# Nanobody mutations against a Calidithermus TipAS domain protein

The target was the TipAS antibiotic-recognition domain-containing protein from Calidithermus.

Target sequence: MKPLDELFREAGEAHHRAFAHAGGDDPQWPRWYAEYLHPRLQAYARRPLGREELAEWLARMGREVQGPGWPAQYARRFSEEYGRE

Starting nanobody (VHH), numbered sequentially along the chain: QVQLQESGGGLVQPGGSLRLSCIASGRISSTYRIGWFRQVPGKERTFVSGILISDDSTYYVNSVKGRFTISRDRAKNTVYLQMNSLKPEDTAVYYCAAKDFPQRSSYWGQGTQVTVSS

All structures were generated computationally, and effects on binding were predicted from those models rather than measured.

1. Arg27Tyr/Ser30Asn, in CDR1, performed about the same as the starting sequence in silico. Neither nanobody could be placed reliably on the target, so there were no contacts to interpret. The starting design remained the parent sequence.

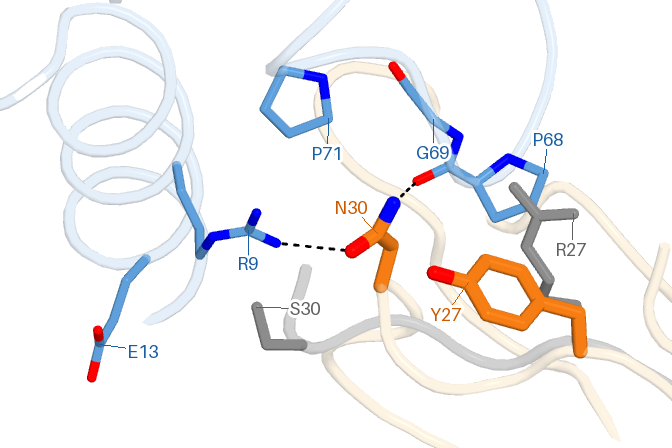
Arg27Tyr/Ser30Asn near target Arg9, Glu13 and Pro68, with old side chains in gray, new ones in orange and target residues in blue. In every panel, a dashed line is a polar contact in that particular model; the text goes by what most predictions agree on, which may be fewer bonds.

2. Arg33Leu, in CDR1, outperformed the parent sequence in silico and was carried forward. The previously unsettled nanobody now took up a defined position, with Leu33 lying against target His16 and Ala20 and forming a backbone hydrogen bond to His16. A compact hydrophobic side chain probably suited this ring and methyl group better than a long, charged arginine.

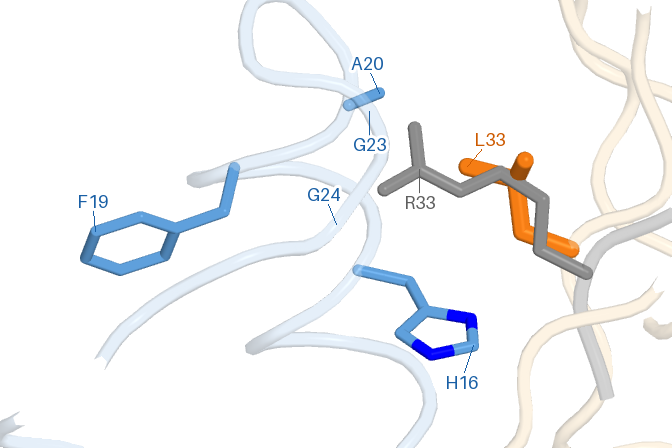
Arg33Leu beside target His16, Phe19 and Ala20.

3. Pro102Asn, in CDR3, was predicted to bind more weakly and was dropped. Pro102 had rested among the target's aromatic Trp29, Tyr33, Trp70 and Tyr74, whereas the asparagine variant had no dependable binding geometry. In this parent sequence, the loop may have relied on proline's rigidity or its nonpolar ring.

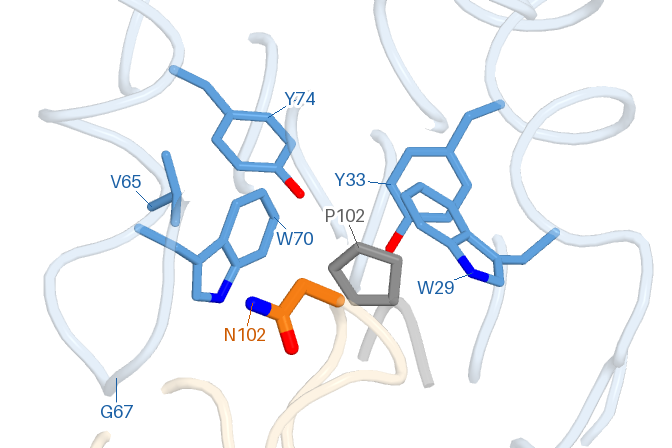
Pro102Asn with target Trp29, Tyr33, Trp70 and Tyr74.

4. Leu52Phe, in CDR2, underperformed in silico, so leucine stayed. Phenylalanine kept leucine's contacts with target His16 and Arg17 and also reached Glu13. However, binder Leu33 lost its hydrogen bond to His16 and its contact with Ala20, and binder Ser54 came away from Glu13. The larger ring seemed to gain its reach by displacing its neighbors.

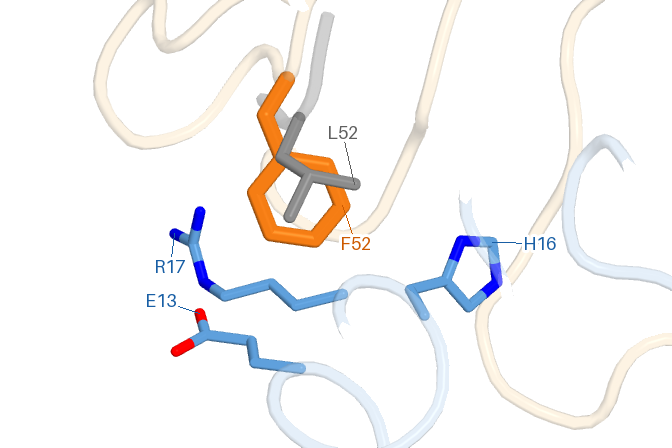
Leu52Phe next to target Glu13, His16 and Arg17.

5. With Tyr59Glu, in CDR2, the nanobody was predicted to bind more weakly, and the mutation was discarded. Both residues touched target Ala20, but in the variant, binder Leu33 lost its own Ala20 contact and its hydrogen bond to target His16. A carboxylate was probably a poorer partner than an aromatic ring for alanine's methyl group.

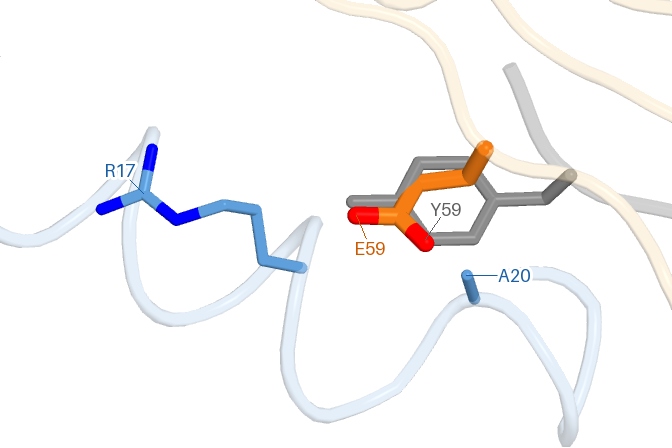
Tyr59Glu near target Arg17 and Ala20.

6. Arg27Phe, in CDR1, left predicted binding about unchanged, and the parent sequence was retained. Either side chain lay against target Pro68, suggesting that this contact did not require a positive charge. A salt bridge between binder Asp55 and target Arg17 disappeared with no evident net cost.

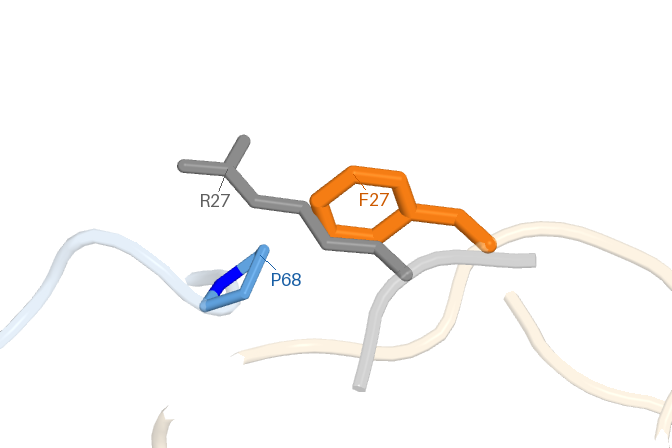
Arg27Phe alongside target Pro68.

7. Arg104Gln, in CDR3, was on a par with the parent sequence in silico and was not adopted. Arginine had made no persistent contact, while glutamine touched target Gly67 and hydrogen-bonded to its backbone. Binder Ser30 also gained a hydrogen bond to target Arg9, but binder Leu33 lost its His16 hydrogen bond and Ala20 contact. The gains and losses may have offset each other.

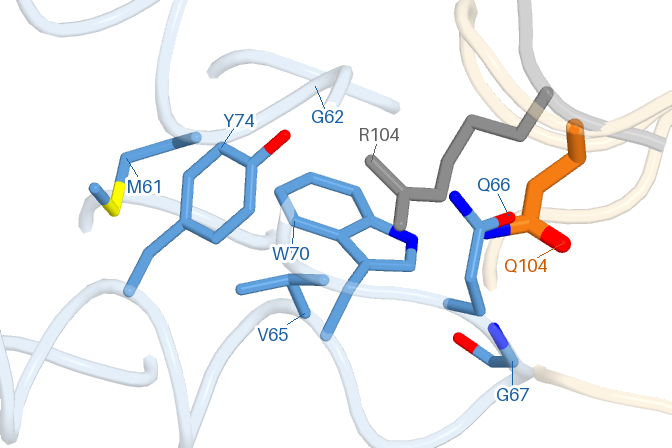
Arg104Gln with target Val65, Gln66, Gly67 and Trp70.

8. Phe101Ile, in CDR3, made no clear difference to predicted binding, so phenylalanine stayed. It had contacted target His15, His16, Gly24, Asp25 and Asp26, with a backbone hydrogen bond to Trp70. Isoleucine kept only His15, Gly24 and Asp25, and added target Trp29. Binder Gln103 gained a hydrogen bond to the target's Gly67 backbone as Leu33 lost its bond to His16. The aromatic ring appeared dispensable despite its broad contact.

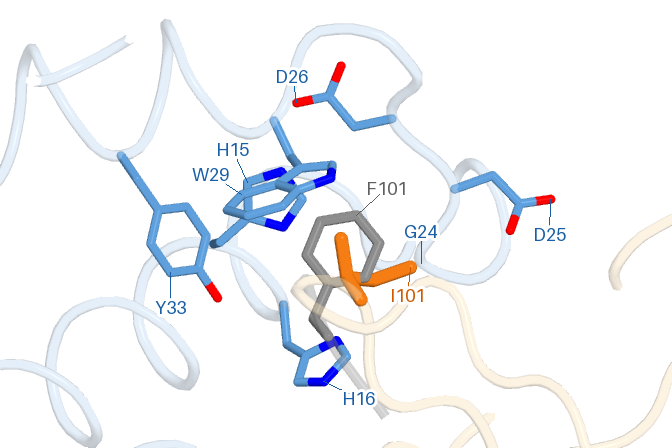
Phe101Ile among target His15, His16, Asp25 and Trp29.

9. Phe101Gly was predicted to bind more tightly and entered the parent sequence. All of the ring's packing vanished, and the residue's backbone hydrogen bond switched from target Trp70 to His16. An improvement with less contact suggested that bulky side chains, whether phenylalanine or isoleucine, crowded this spot or held the loop in an unfavorable shape.

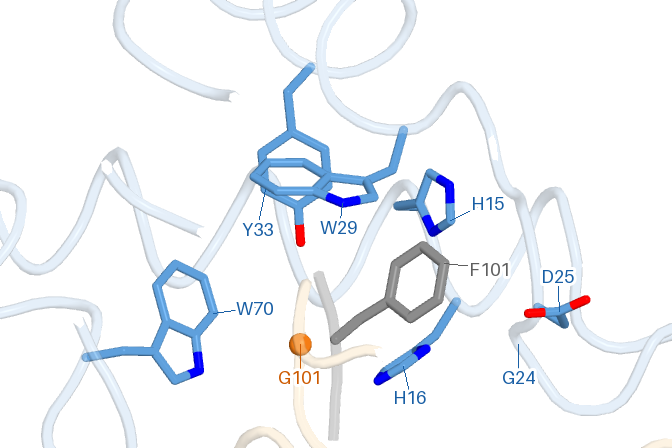
Phe101Gly with target His15, His16, Tyr33 and Trp70.

10. Gly101Ser outperformed the glycine design in silico and was kept. Where glycine had offered only a backbone hydrogen bond to target His16, serine nestled against target Gly12 and His16, hydrogen-bonded to His15 and Tyr33, and bonded to Trp70 through its backbone. Binder Thr31 and Tyr59 also reached target Gly12 and His21, respectively. The site apparently had room for a small hydroxyl group that could pair with the polar atoms of the surrounding rings.

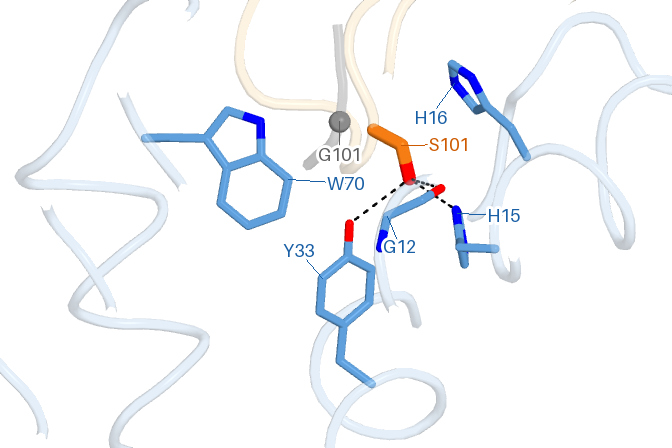
Gly101Ser beside target Gly12, His15, His16, Tyr33 and Trp70.

11. Ser101Ile/Pro102Ile, in CDR3, underperformed by a wide margin in silico and was rejected. Serine's hydrogen bonds and proline's contacts with target Trp29, Tyr33 and Trp70 gave way to a complex that could not be modelled reliably. Adjacent branched side chains may have overfilled the site, although this step could not separate their effects.

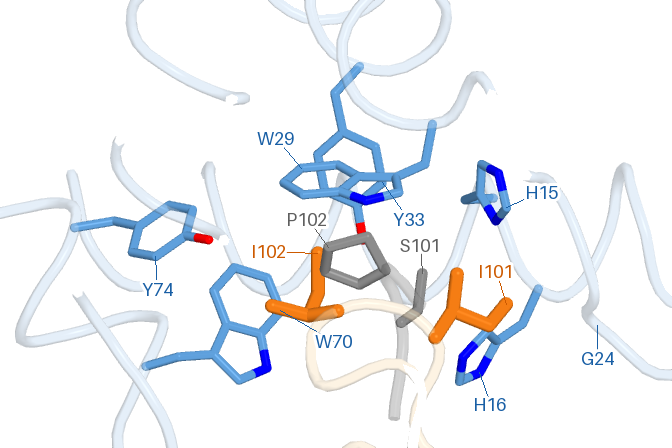
Ser101Ile/Pro102Ile near target His15, His16, Trp29, Tyr33 and Trp70.

12. Asp100Leu, in CDR3, was predicted to bind far more weakly, and aspartate was retained. Aspartate had hydrogen-bonded to target Trp70, whereas leucine did so through its backbone and leaned on target Pro68. The binder also lost the Thr31 contact with Gly12 and the hydrogen bonds from Leu33 to His16 and Ser101 to His15. A carboxylate can accept a hydrogen bond from tryptophan's ring NH, which may have helped align both CDR3 and CDR1.

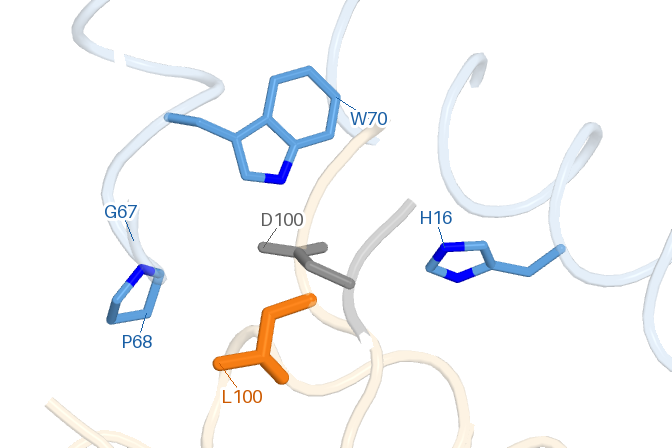
Asp100Leu with target His16, Pro68 and Trp70.

13. Ser30Lys, in CDR1, greatly underperformed the parent sequence in silico and was discarded. Serine had hydrogen-bonded to target Glu13, but lysine found no lasting partner, despite carrying the opposite charge to that glutamate. Binder Thr31 lost contact with target Arg9 and Gly12, and Leu33 lost its hydrogen bond to His16. Lysine may have been too long for the site or repelled by nearby Arg9.

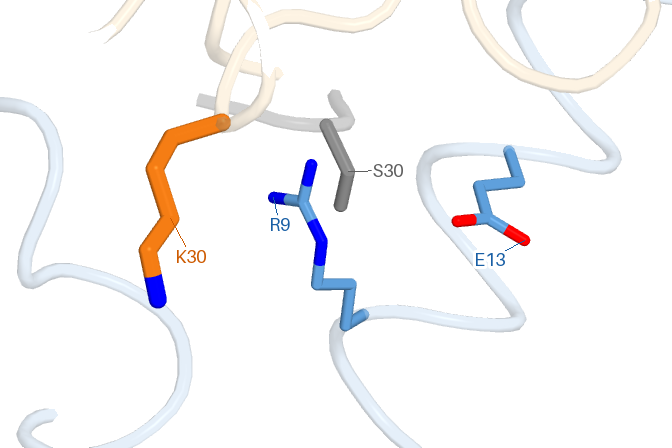
Ser30Lys near target Arg9 and Glu13.

14. Pro102Asn, now in a parent sequence carrying Ser101, was predicted to bind more tightly and was adopted. Asparagine kept proline's contacts with target Trp29 and Trp70 but not Tyr33. Binder Lys99 gained a backbone hydrogen bond to target His16, while Tyr59 left target His21 and Ser101 lost its bond to His15. The same mutation had underperformed in step 3, when the only difference was Phe101, so its effect depended on its neighbor. Freeing the loop from proline's constraint perhaps helped only once serine could seat against the target.

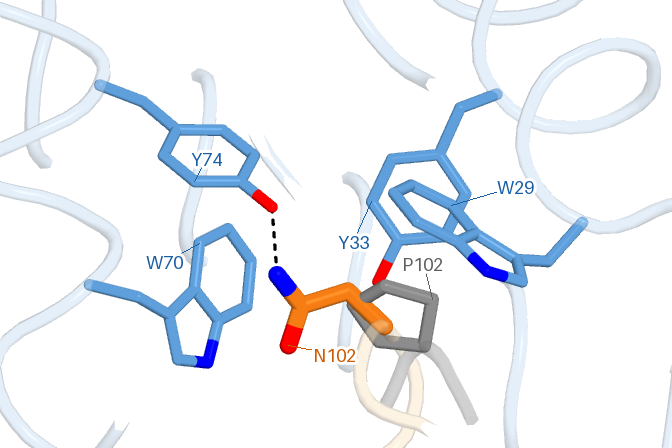
Pro102Asn beside target Trp29, Tyr33, Trp70 and Tyr74.

15. Leu52Trp/Asn102Ile, spanning CDR2 and CDR3, was predicted to bind much more weakly and was dropped. Leu52 had covered target His16, Arg17 and Ala20, and Asn102 had touched target Trp29 and Trp70, but the variant had no trustworthy placement. The result echoed the larger ring in step 4 and the isoleucine at position 102 in step 11, and either mutation or both could have been responsible.

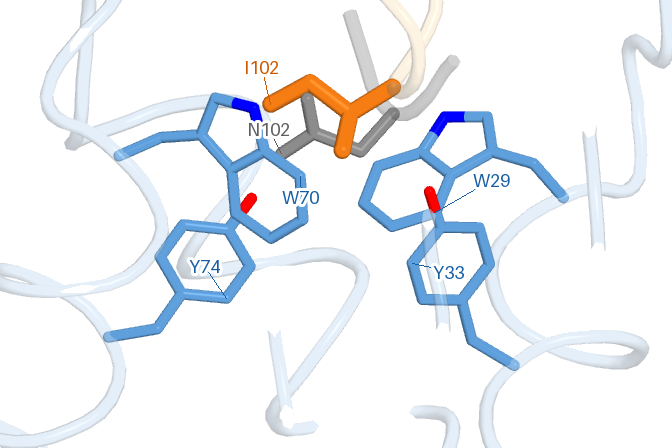
The Asn102Ile mutation of this pair, with target Trp29, Tyr33, Trp70 and Tyr74.

16. Leu33Val, in CDR1, underperformed sharply in silico, so leucine remained. Leucine had spanned target His16, Ala20 and Gly23, while valine touched only His16 and lacked the backbone hydrogen bond. Binder Phe47 and Leu52 also lost target Ala22 and Ala20, respectively, and a salt bridge gained between binder Asp55 and target Arg17 did not compensate. Valine is shorter and branches closer to the backbone, so reach and shape probably mattered here as well as hydrophobicity.

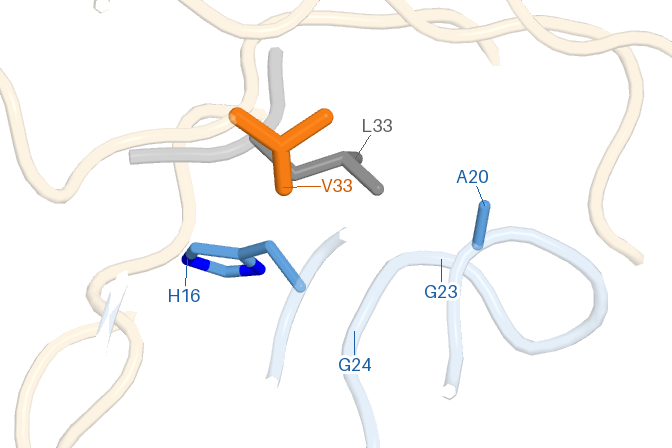
Leu33Val next to target His16, Ala20 and Gly23.

17. Ser29Thr/Ser105Asp, in CDR1 and CDR3, outperformed the parent sequence in silico, and both mutations were kept. Binder position 29 only grazed the target before and after. Ser105 had merely brushed target Gln66, but aspartate settled against it and hydrogen-bonded to the Gly67 backbone. Binder Arg104 also engaged, touching Gln66 and hydrogen-bonding to it and to the target's Arg63 backbone. These contacts suggested that the CDR3 change secured this target loop, but neither mutation was tested alone.

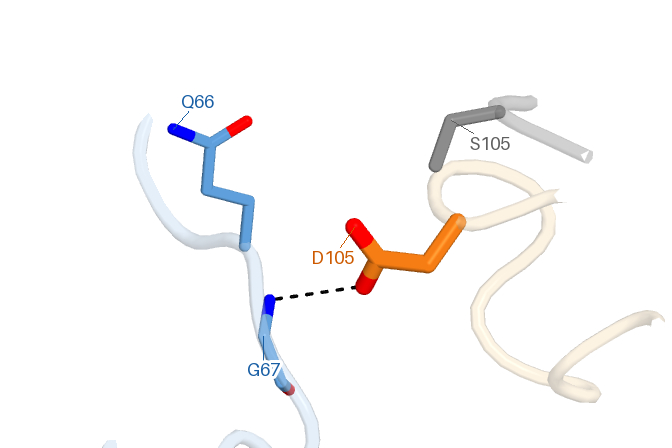
The Ser105Asp mutation of this pair, with target Gln66 and Gly67.

18. Ser54Asp/Asp105Ser, in CDR2 and CDR3, was predicted to bind far more weakly and was rejected. Ser54 had touched target Glu13 and Asp105 had held target Gln66 and Gly67, but neither replacement kept a stable contact. The nanobody shifted, separating its Arg27, Ser30 and Thr31 from target Pro68, Glu13 and Arg9, respectively, and new contacts from binder Tyr32, Tyr59 and Ser101 did not make up the loss. Repulsion between Asp54 and Glu13, removal of the Asp105 hydrogen bond, or both could explain the result.

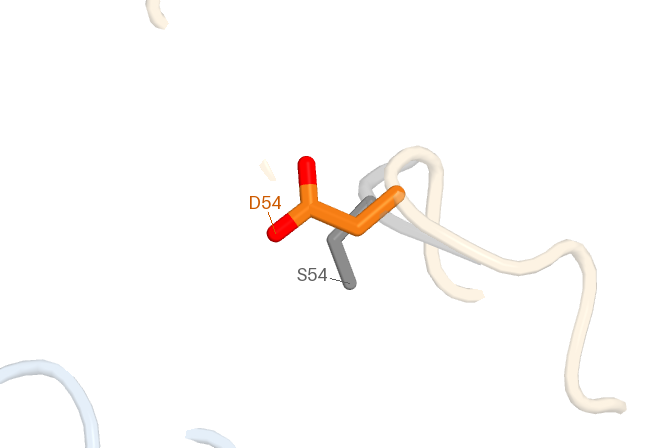
The Ser54Asp mutation, with the old binder overlaid on the new pose and no target residue near enough to draw.

The best design was the one from step 17, which far outperformed the starting nanobody in silico and had a confidently predicted interface. It carried Ser29Thr/Arg33Leu/Phe101Ser/Pro102Asn/Ser105Asp.

Final sequence: QVQLQESGGGLVQPGGSLRLSCIASGRITSTYLIGWFRQVPGKERTFVSGILISDDSTYYVNSVKGRFTISRDRAKNTVYLQMNSLKPEDTAVYYCAAKDSNQRDSYWGQGTQVTVSS

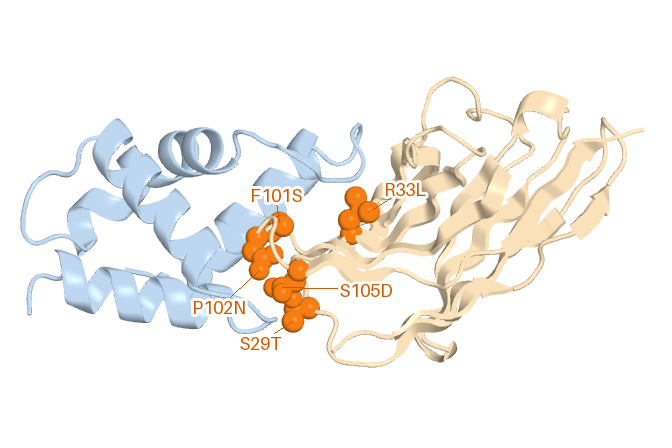
The final complex, with the target in pale blue, the binder in pale orange and side chains that differ from the start as orange spheres.

The predictions favored a closely fitted hydrophobic surface over the target stretch from His16 to Gly23. Binder Leu33 and Leu52 supplied it, supported by Tyr59 and framework Phe37 and Phe47. Leucine was preferred to arginine or valine at position 33 and to phenylalanine at 52, and tyrosine to glutamate at 59. Near target Arg9, Gly12 and Glu13, the favored design used the small, neutral, polar Ser30, Thr31 and Ser54, while position 27 tolerated an aromatic ring against target Pro68.

In CDR3, the predictions favored hydrogen-bonding side chains: Asp100 for target Trp70, and a small Ser101 beside target Gly12, His16 and Tyr33. Asn102 was preferred to proline next to that serine, but not next to phenylalanine. Binder Lys99, which was never varied, formed a salt bridge with target Asp25, and Gln103, Arg104 and Asp105 hydrogen-bonded to the target backbone. The changes to avoid, by these predictions, were shortening Leu33, enlarging Leu52, and placing lysine at 30, glutamate at 59, leucine at 100 or a bulky residue at 101. Isoleucine at 102 and aspartate at 54 were also suspect, although each appeared only alongside another mutation.